Side-chain swaps in a nanobody against dynein light chain

The target is a dynein light chain from a fluke of the family Opisthorchiidae, possibly just one domain of the protein. The site spans several strands, their neighbouring loops and a helix.

Target sequence: MSQAILQKGDMSSDQQGELLKLANDLMEKAGNPVKVASNLRDEMNKRYGPAWQCVVGRDFSSFITFEKGTFAEFMIGDYDFVVFKWSKKDK

Starting nanobody: QVQLQESGGGSVQAGGSLTLSCAASGYTDGILLFGWFRQAPGKENEGVAAINLQTDDTTYADSVKGRFTISRDNAKDTVYLRMNSLKPEDTAIYYCASLSYVSEPRKLEDYWGQGTQVTVSS

A model of the two together, with the target as the first chain:
């Protein structure tokens, strides 16, 4: 089972570690990347308030406007996950 | 490129209802998310509602749960925000947003509308 590997982001190392552990646990249970993305989003909204999003795909780069300190991109196998608190201002 | 145009804003009394529309045009086949955001003068932008087109599930800010509903048509060209039981604190400029793939090289990028004013008087 592939493990989550951070690619880039601006989260604190503690949040990043918690996020990757959660992603690994969800992927092991679900085996479905789209389900992992929706479950990650829901958990981040629960823990940190609204407007968190998570999307998954392959072979892309991301150019997203997000609240400072809330972005992480990581891979599980060939799947690329992007987690962020979606925001208009400051970008 | 996706272009977004909001409409349906206006003035209502507290307790009233409005439905906002957001028409998407341009290349729309790669859209993964639609969202509604709002900003009152002197306040930070806040997320209100989003719909994920990979799963068709929705999320809402706690302040609007049970009152607001995000939806879209089956063709993905228009997203709506139905707002019921409006309160003065809902007064803001409302923005539609999308997150979409674009071509060459493949990029995941967000797009934002110009906003529509909603005013709720007591």
């Amino acid at each position: 089972m592939s493990q989550a590997i951070l690619q880039k982001g601006d989260m604190s190392s503690d949040q990043q570690g918690e996020l990757l552990k959660l992603a690994n646990d969800l992927m092991e249970k679900a085996g479905n990347p789209v389900k992992v993305a929706s479950n990650l989003r829901d958990e981040m909204n629960k823990r940190y308030g609204p407007a968190w999003q998570c999307v998954v795909g392959r072979d892309f780069s991301s150019f997203i406007t997000f609240e400072k300190g809330t972005f992480a991109e990581f891979m599980i196998g060939d799947y690329d996950f992007v987690v962020f608190k979606w925001s208009k201002k400051d970008k | 490129q996706v272009q977004l145009q909001e409409s349906g804003g206006g003035s209502v009394q507290a307790g009233g209802s409005l439905t906002l529309s957001c028409a998407a045009s341009g290349y729309t086949d790669g859209i993964l998310l639609f969202g509604w955001f709002r900003q009152a003068p002197g306040k930070e932008n806040e997320g209100v509602a989003a719909i994920n087109l990979q799963t068709d599930d929705t999320t809402y800010a706690d302040s609007v749960k049970g009152r607001f509903t995000i939806s879209r048509d089956n063709a993905k060209d228009t997203v709506y925000l139905r707002m019921n039981s409006l309160k003065p604190e809902d007064t803001a400029i409302y923005y539609c947003a999308s997150l979409s793939y674009v071509s060459e090289p493949r990029k995941l990028e967000d797009y934002w509308g110009q906003g529509t004013q909603v005013t709720v008087s007591s």

Residues are numbered sequentially along each chain, not by an antibody scheme. Every structure and outcome here is a prediction, with no binding measurements behind it. Each round modifies the best design so far and is compared with it. Swaps are always in the binder, whose three variable loops are CDR1, CDR2 and CDR3.

Round 1 makes L99→N in CDR3, and predicted affinity decreases sharply. Leucine sits against the target's V55, I64, F84 and W86, whereas asparagine only grazes the last three. A polar amide probably suits this hydrophobic patch poorly, and leucine stays.

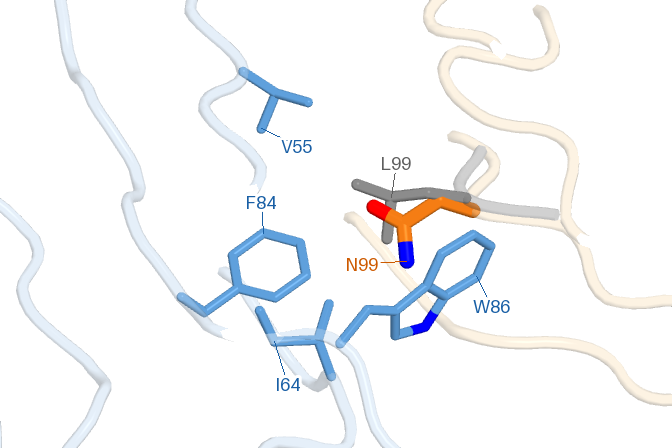
L99→N beside target V55, I64, F84 and W86, with the old side chain gray, the new one orange and target residues blue. Only one of the repeated predictions is pictured each time, with dashes for its possible hydrogen bonds; the text goes by what most predictions agree on, which may be fewer bonds.

Round 2 tries F34→I in CDR1, with essentially no change in predicted binding. Phenylalanine only brushes the target's W86 and isoleucine makes no lasting contact, so little seems at stake. The swap is not kept.

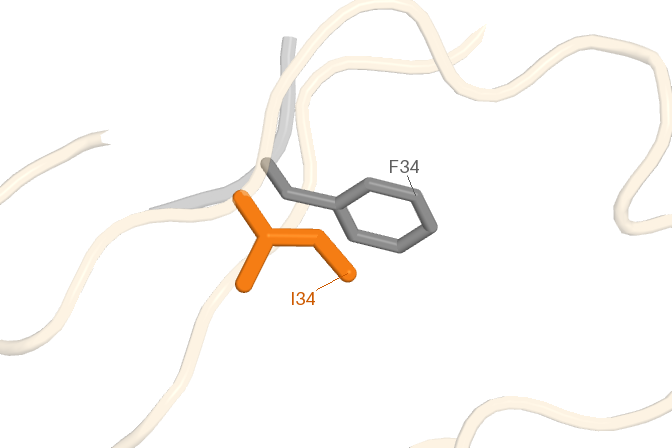
F34→I, with no target residue near enough to show.

In round 3, S103→P in CDR3 comes out ahead in the prediction and is carried forward. Neither residue has a steady hold on the target, so contacts do not explain the gain. Proline restricts the backbone and may steady the loop.

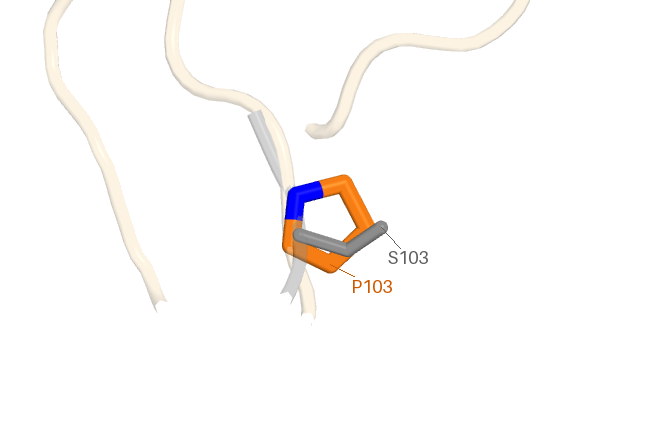
S103→P, with no target residue within drawing range.

Round 4 combines D29→E + T55→D + R106→K + D110→H, which underperforms badly in silico and is dropped. In CDR3, the binder's D110 hydrogen-bonds to the target's F63, T65 and W86, while histidine merely rests against T65. That loss may outweigh the new salt bridge from D55 in CDR2 to target R41, though no swap is isolated. Binder K106 keeps its backbone bond to target S61, and position 29 stays clear of the target.

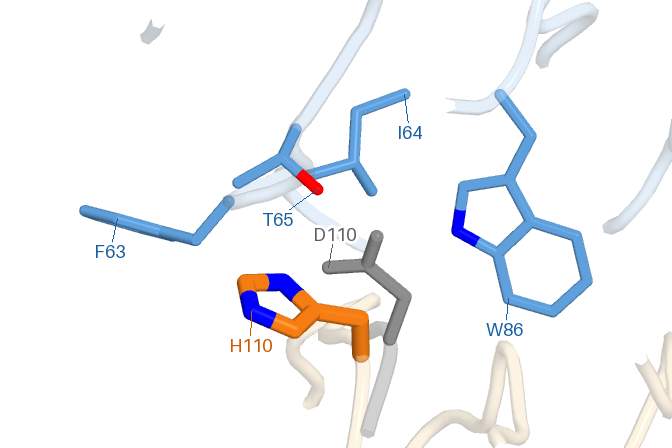
D110→H with target F63, I64, T65 and W86.

Round 5, F34→W + G35→A + A50→S + D110→Y, is predicted to impair binding severely and is discarded. Tyrosine still hydrogen-bonds to the target's T65 and W86 but gives up I64 and the backbone bond to F63. Binder W34 grazes target W86, A35 presses against it, and S50 bonds to target Q53. Added bulk around W86 may be the trouble, but the blame cannot be assigned.

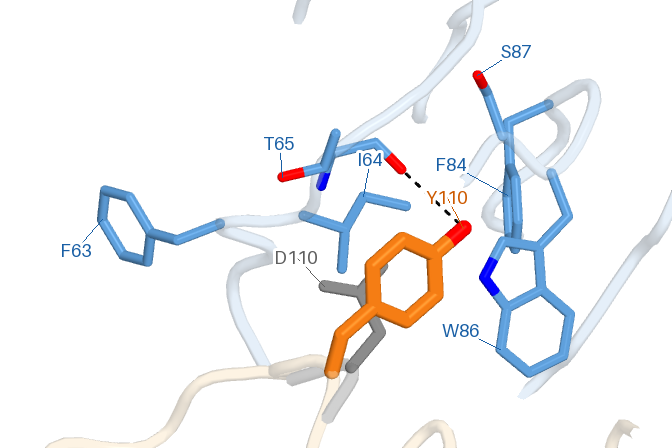
D110→Y among target F63, I64, T65, F84, W86 and S87.

With E109→L in CDR3, round 6 comes out behind in the prediction, so glutamate remains. Both side chains lie against the target's F63. Elsewhere, binder L32 and L33 lose target V55 and binder N45 loses target K88, but other contacts form, leaving the cause unclear.

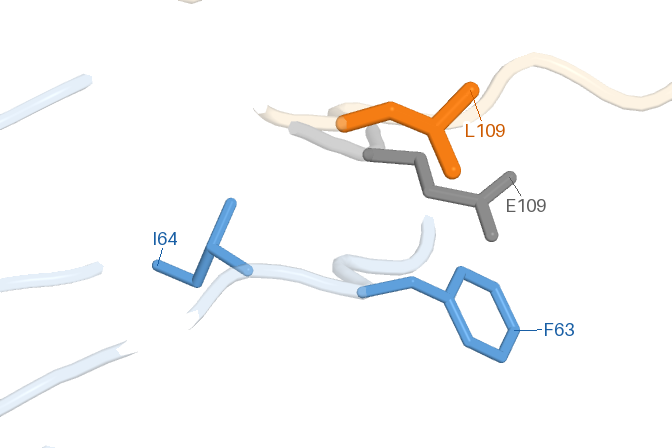
E109→L near target F63 and I64.

Round 7 brings L33→A + L53→V + K107→E + E109→L, and predicted affinity increases. All four are kept. Alanine in CDR1 largely gives up leucine's contacts with the target's Q53, V55 and W86, position 53 stays off the interface, and 107 and 109 still touch target F63. In the framework, F37 gains target A51 and S87, and N45 bonds to the backbone of target K88, suggesting that the binder settles differently. No single swap can be credited, and E109→L, unfavorable alone, shows how much context can matter.

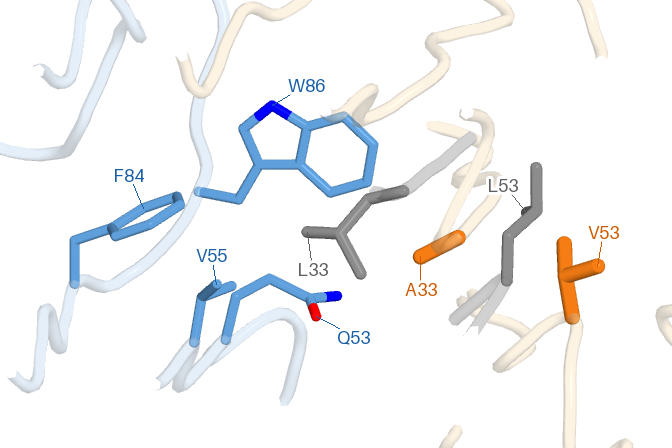
L33→A + L53→V with target Q53, V55, F84 and W86.

Round 8 tests T59→I + A97→V + S98→A + L109→F, which falls far behind in the prediction and is rejected. Beforehand, binder T59 touches target N45 and P50, A97 and S98 lie by target W86, and L109 meets target F63. Three swaps add bulk, so crowding is plausible, but the variant cannot be placed reliably enough to read its contacts.

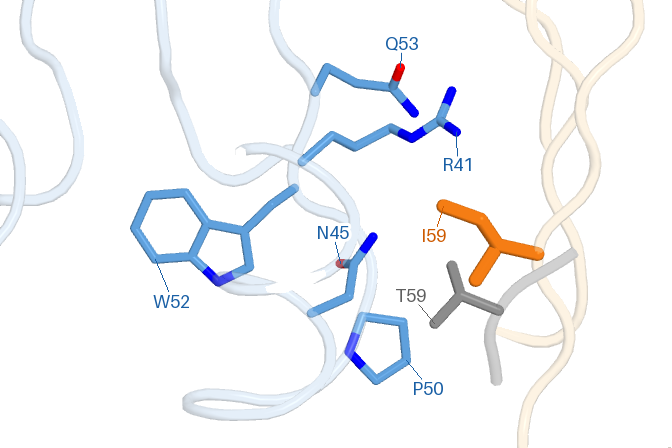
T59→I with target R41, N45, P50, W52 and Q53.

Y101→R in CDR3, in round 9, leaves predicted affinity about level and is not adopted. Tyrosine leans on the target's F60, while arginine instead hydrogen-bonds to the backbone of target V56. One interaction appears to compensate for the other.

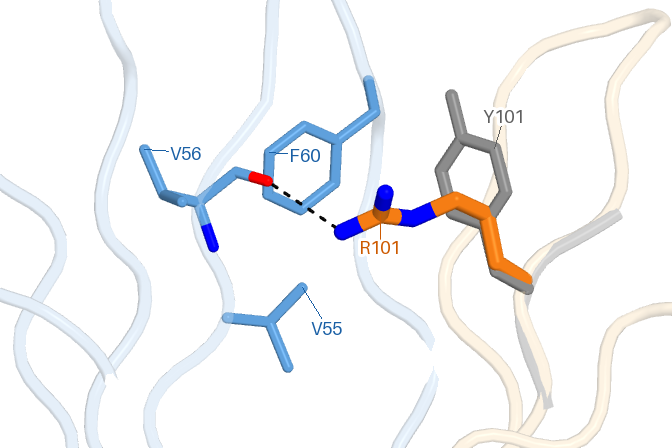
Y101→R beside target V55, V56 and F60.

In round 10, R106→L underperforms in silico, and arginine stays. Leucine preserves the contact with target F60 and the backbone bond to S61, but loses D59 and the hydrogen bond to the backbone of R58. A long side chain with a polar tip seems better suited to this target loop.

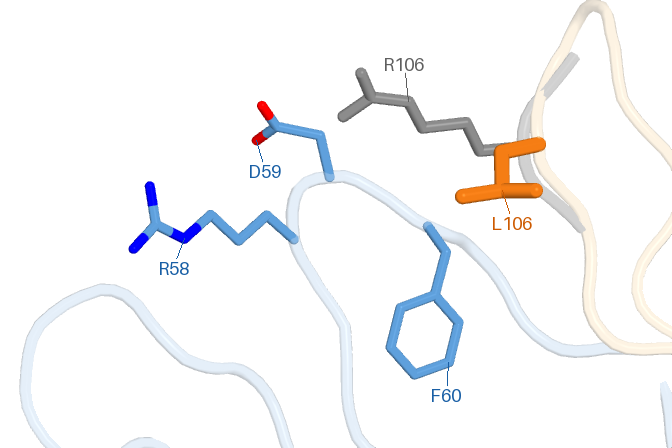
R106→L next to target R58, D59 and F60.

Round 11 makes A50→I in CDR2, with no appreciable predicted effect, and alanine is retained. Alanine skims the target's A51 and Q53. Isoleucine fills in against A51 and W86, but binder F37 loses target S87, perhaps cancelling any benefit.

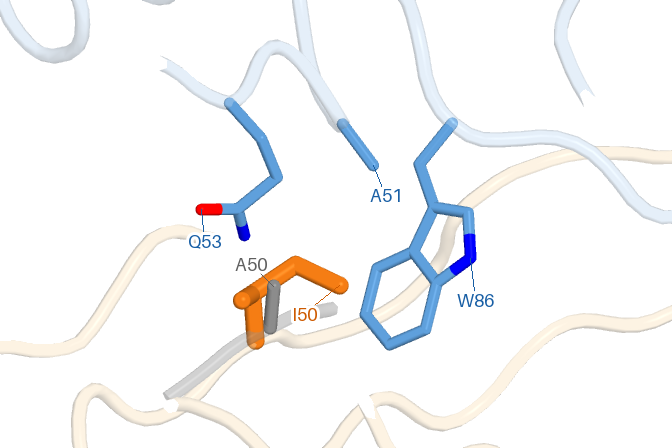
A50→I with target A51, Q53 and W86.

For round 12, T59→D in CDR2 is predicted to impair binding and is set aside. Threonine touches the target's N45 and P50. Aspartate gains a salt bridge to R41 and a hydrogen bond to N45, but leaves P50 and approaches the target's negative D42. Charge repulsion and lost packing may cost more than the new bonds return.

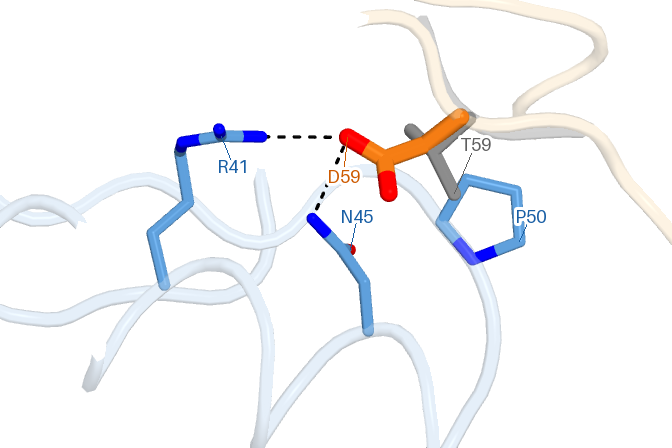
T59→D near target R41, N45 and P50.

Round 13 introduces S100→V in CDR3, which outperforms the best design so far in silico and replaces it. Neither residue touches the target consistently, so the interface offers no explanation. Branched valine might help the loop hold its shape.

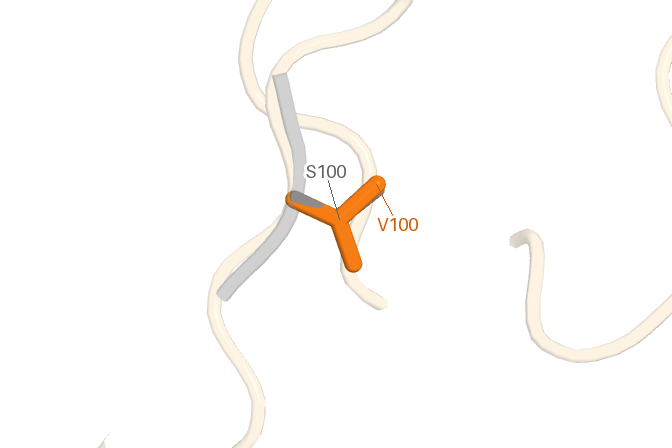
S100→V, with no target residue close enough to appear.

In round 14, L108→Y in CDR3 decreases predicted affinity and is not kept. Leucine nestles among the target's V55, F60, S62 and F84, while its backbone bonds to S61 and F63. Tyrosine keeps most of this and adds a bond to the V56 backbone, but loses F84. Binder L99 also leaves F84, and the salt bridge from binder D57 to target R41 disappears, suggesting that the ring displaces the binder.

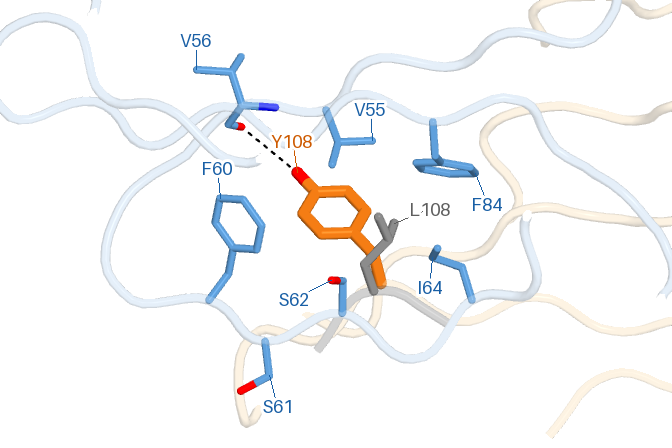
L108→Y amid target V55, V56, F60, S61, S62, I64 and F84.

Round 15, D110→N, comes out behind in the prediction, so aspartate stays. Asparagine keeps the contact with target I64 and the hydrogen bonds to T65 and W86, so no lost contact accounts for the result. A charged carboxylate may simply accept those bonds more strongly than a neutral amide.

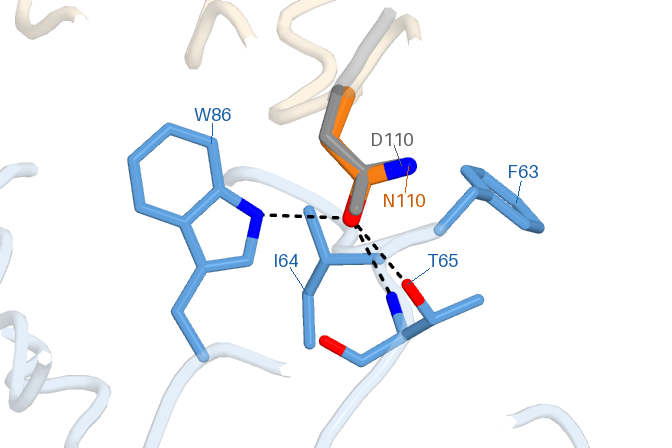
D110→N beside target F63, I64, T65 and W86.

Round 16 joins D57→H + L99→S + Y101→H + L108→I, and predicted affinity decreases steeply, so none is retained. No dependable binding arrangement emerges. The swaps remove the charge paired with target R41, alter the ring against target F60 and replace both leucines touching target F84. Serine at 99 is a suspect, given round 1, but is not tested alone.

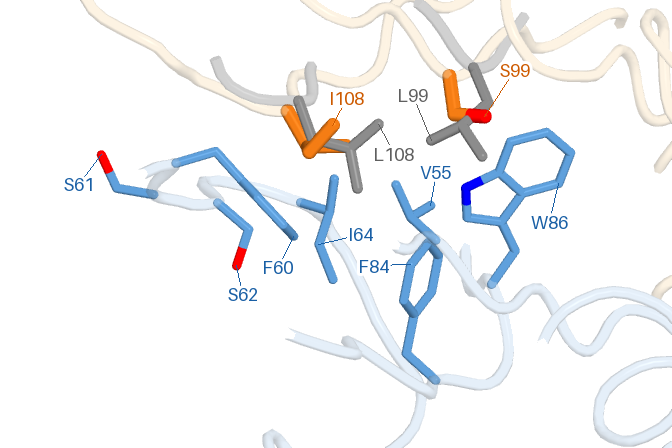
L108→I + L99→S with target V55, F60, S61, S62, I64, F84 and W86.

In round 17, G35→V + T55→E + L99→S + R106→K underperforms by a wide margin in silico and is dropped. Originally, binder G35 and T55 graze target W86 and R41 respectively, L99 lies against target Q53, F84 and W86, and R106 holds target R58, F60 and S61. The new contacts are too uncertain to interpret, though position 99 again loses its hydrophobic side chain.

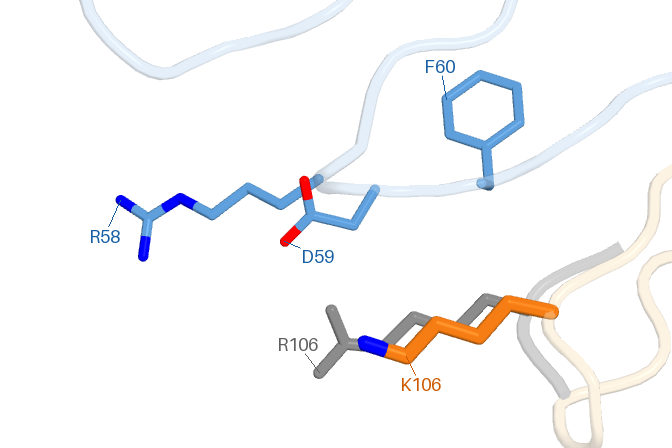
R106→K near target R58, D59 and F60.

Round 18 makes G35→I in CDR1, which is predicted to impair binding greatly, and glycine remains. Glycine just reaches the target's W86, whereas the isoleucine variant yields no trustworthy complex. There may be no room for a side chain here, which would also fit the alanine and valine variants of rounds 5 and 17.

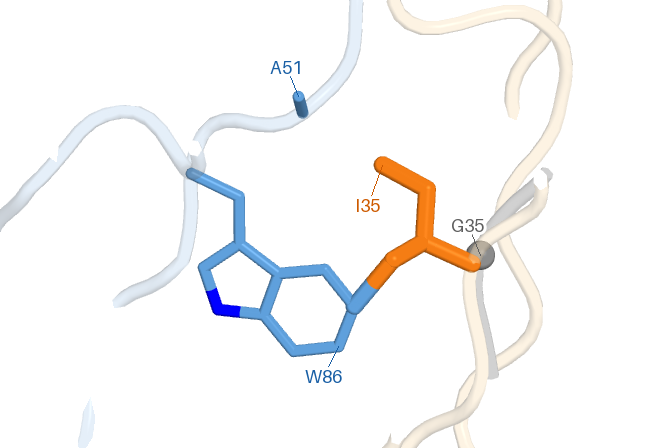
G35→I with target A51 and W86.

The best design overall comes from round 13 and carries L33→A + L53→V + S100→V + S103→P + K107→E + E109→L. It far outperforms the starting nanobody in silico, and its interface is modelled with confidence.

Final sequence: QVQLQESGGGSVQAGGSLTLSCAASGYTDGILAFGWFRQAPGKENEGVAAINVQTDDTTYADSVKGRFTISRDNAKDTVYLRMNSLKPEDTAIYYCASLVYVPEPRELLDYWGQGTQVTVSS

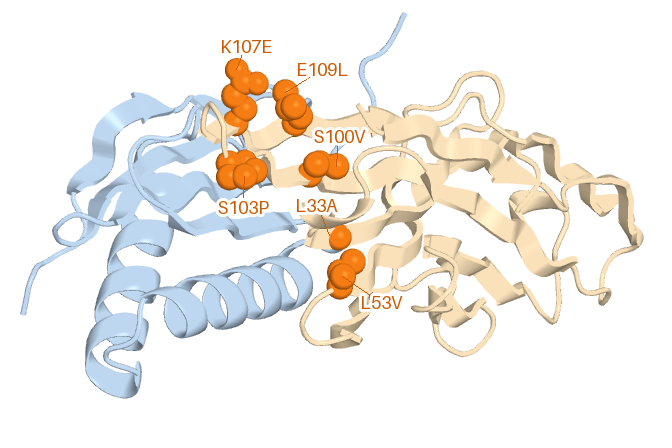
The final complex, with the target pale blue, the binder pale orange and side chains changed from the start as orange spheres.

The predictions favor a binder that covers the target's hydrophobic V55, F60, F84 and W86 while pairing its CDR3 backbone with target S61 and F63. They prefer leucine at binder positions 99 and 108, aspartate at 110 to bond with target T65 and W86, and arginine at 106 to reach the target's R58 backbone. Binder F37, A97 and W112 also surround target W86, and D57 pairs with target R41, though none is tested alone. Away from direct contact, valine at 100 and proline at 103 are favored, while 34, 50 and 101 tolerate the single swaps tried.

The predictions argue against bulk at binder position 35, a polar residue at 99, tyrosine at 108, leucine at 106, loss of the charge at 110, and an acid at 59 close to target D42. An extra hydrogen bond or salt bridge is not enough for a predicted gain, and seems to count for little when existing packing is lost.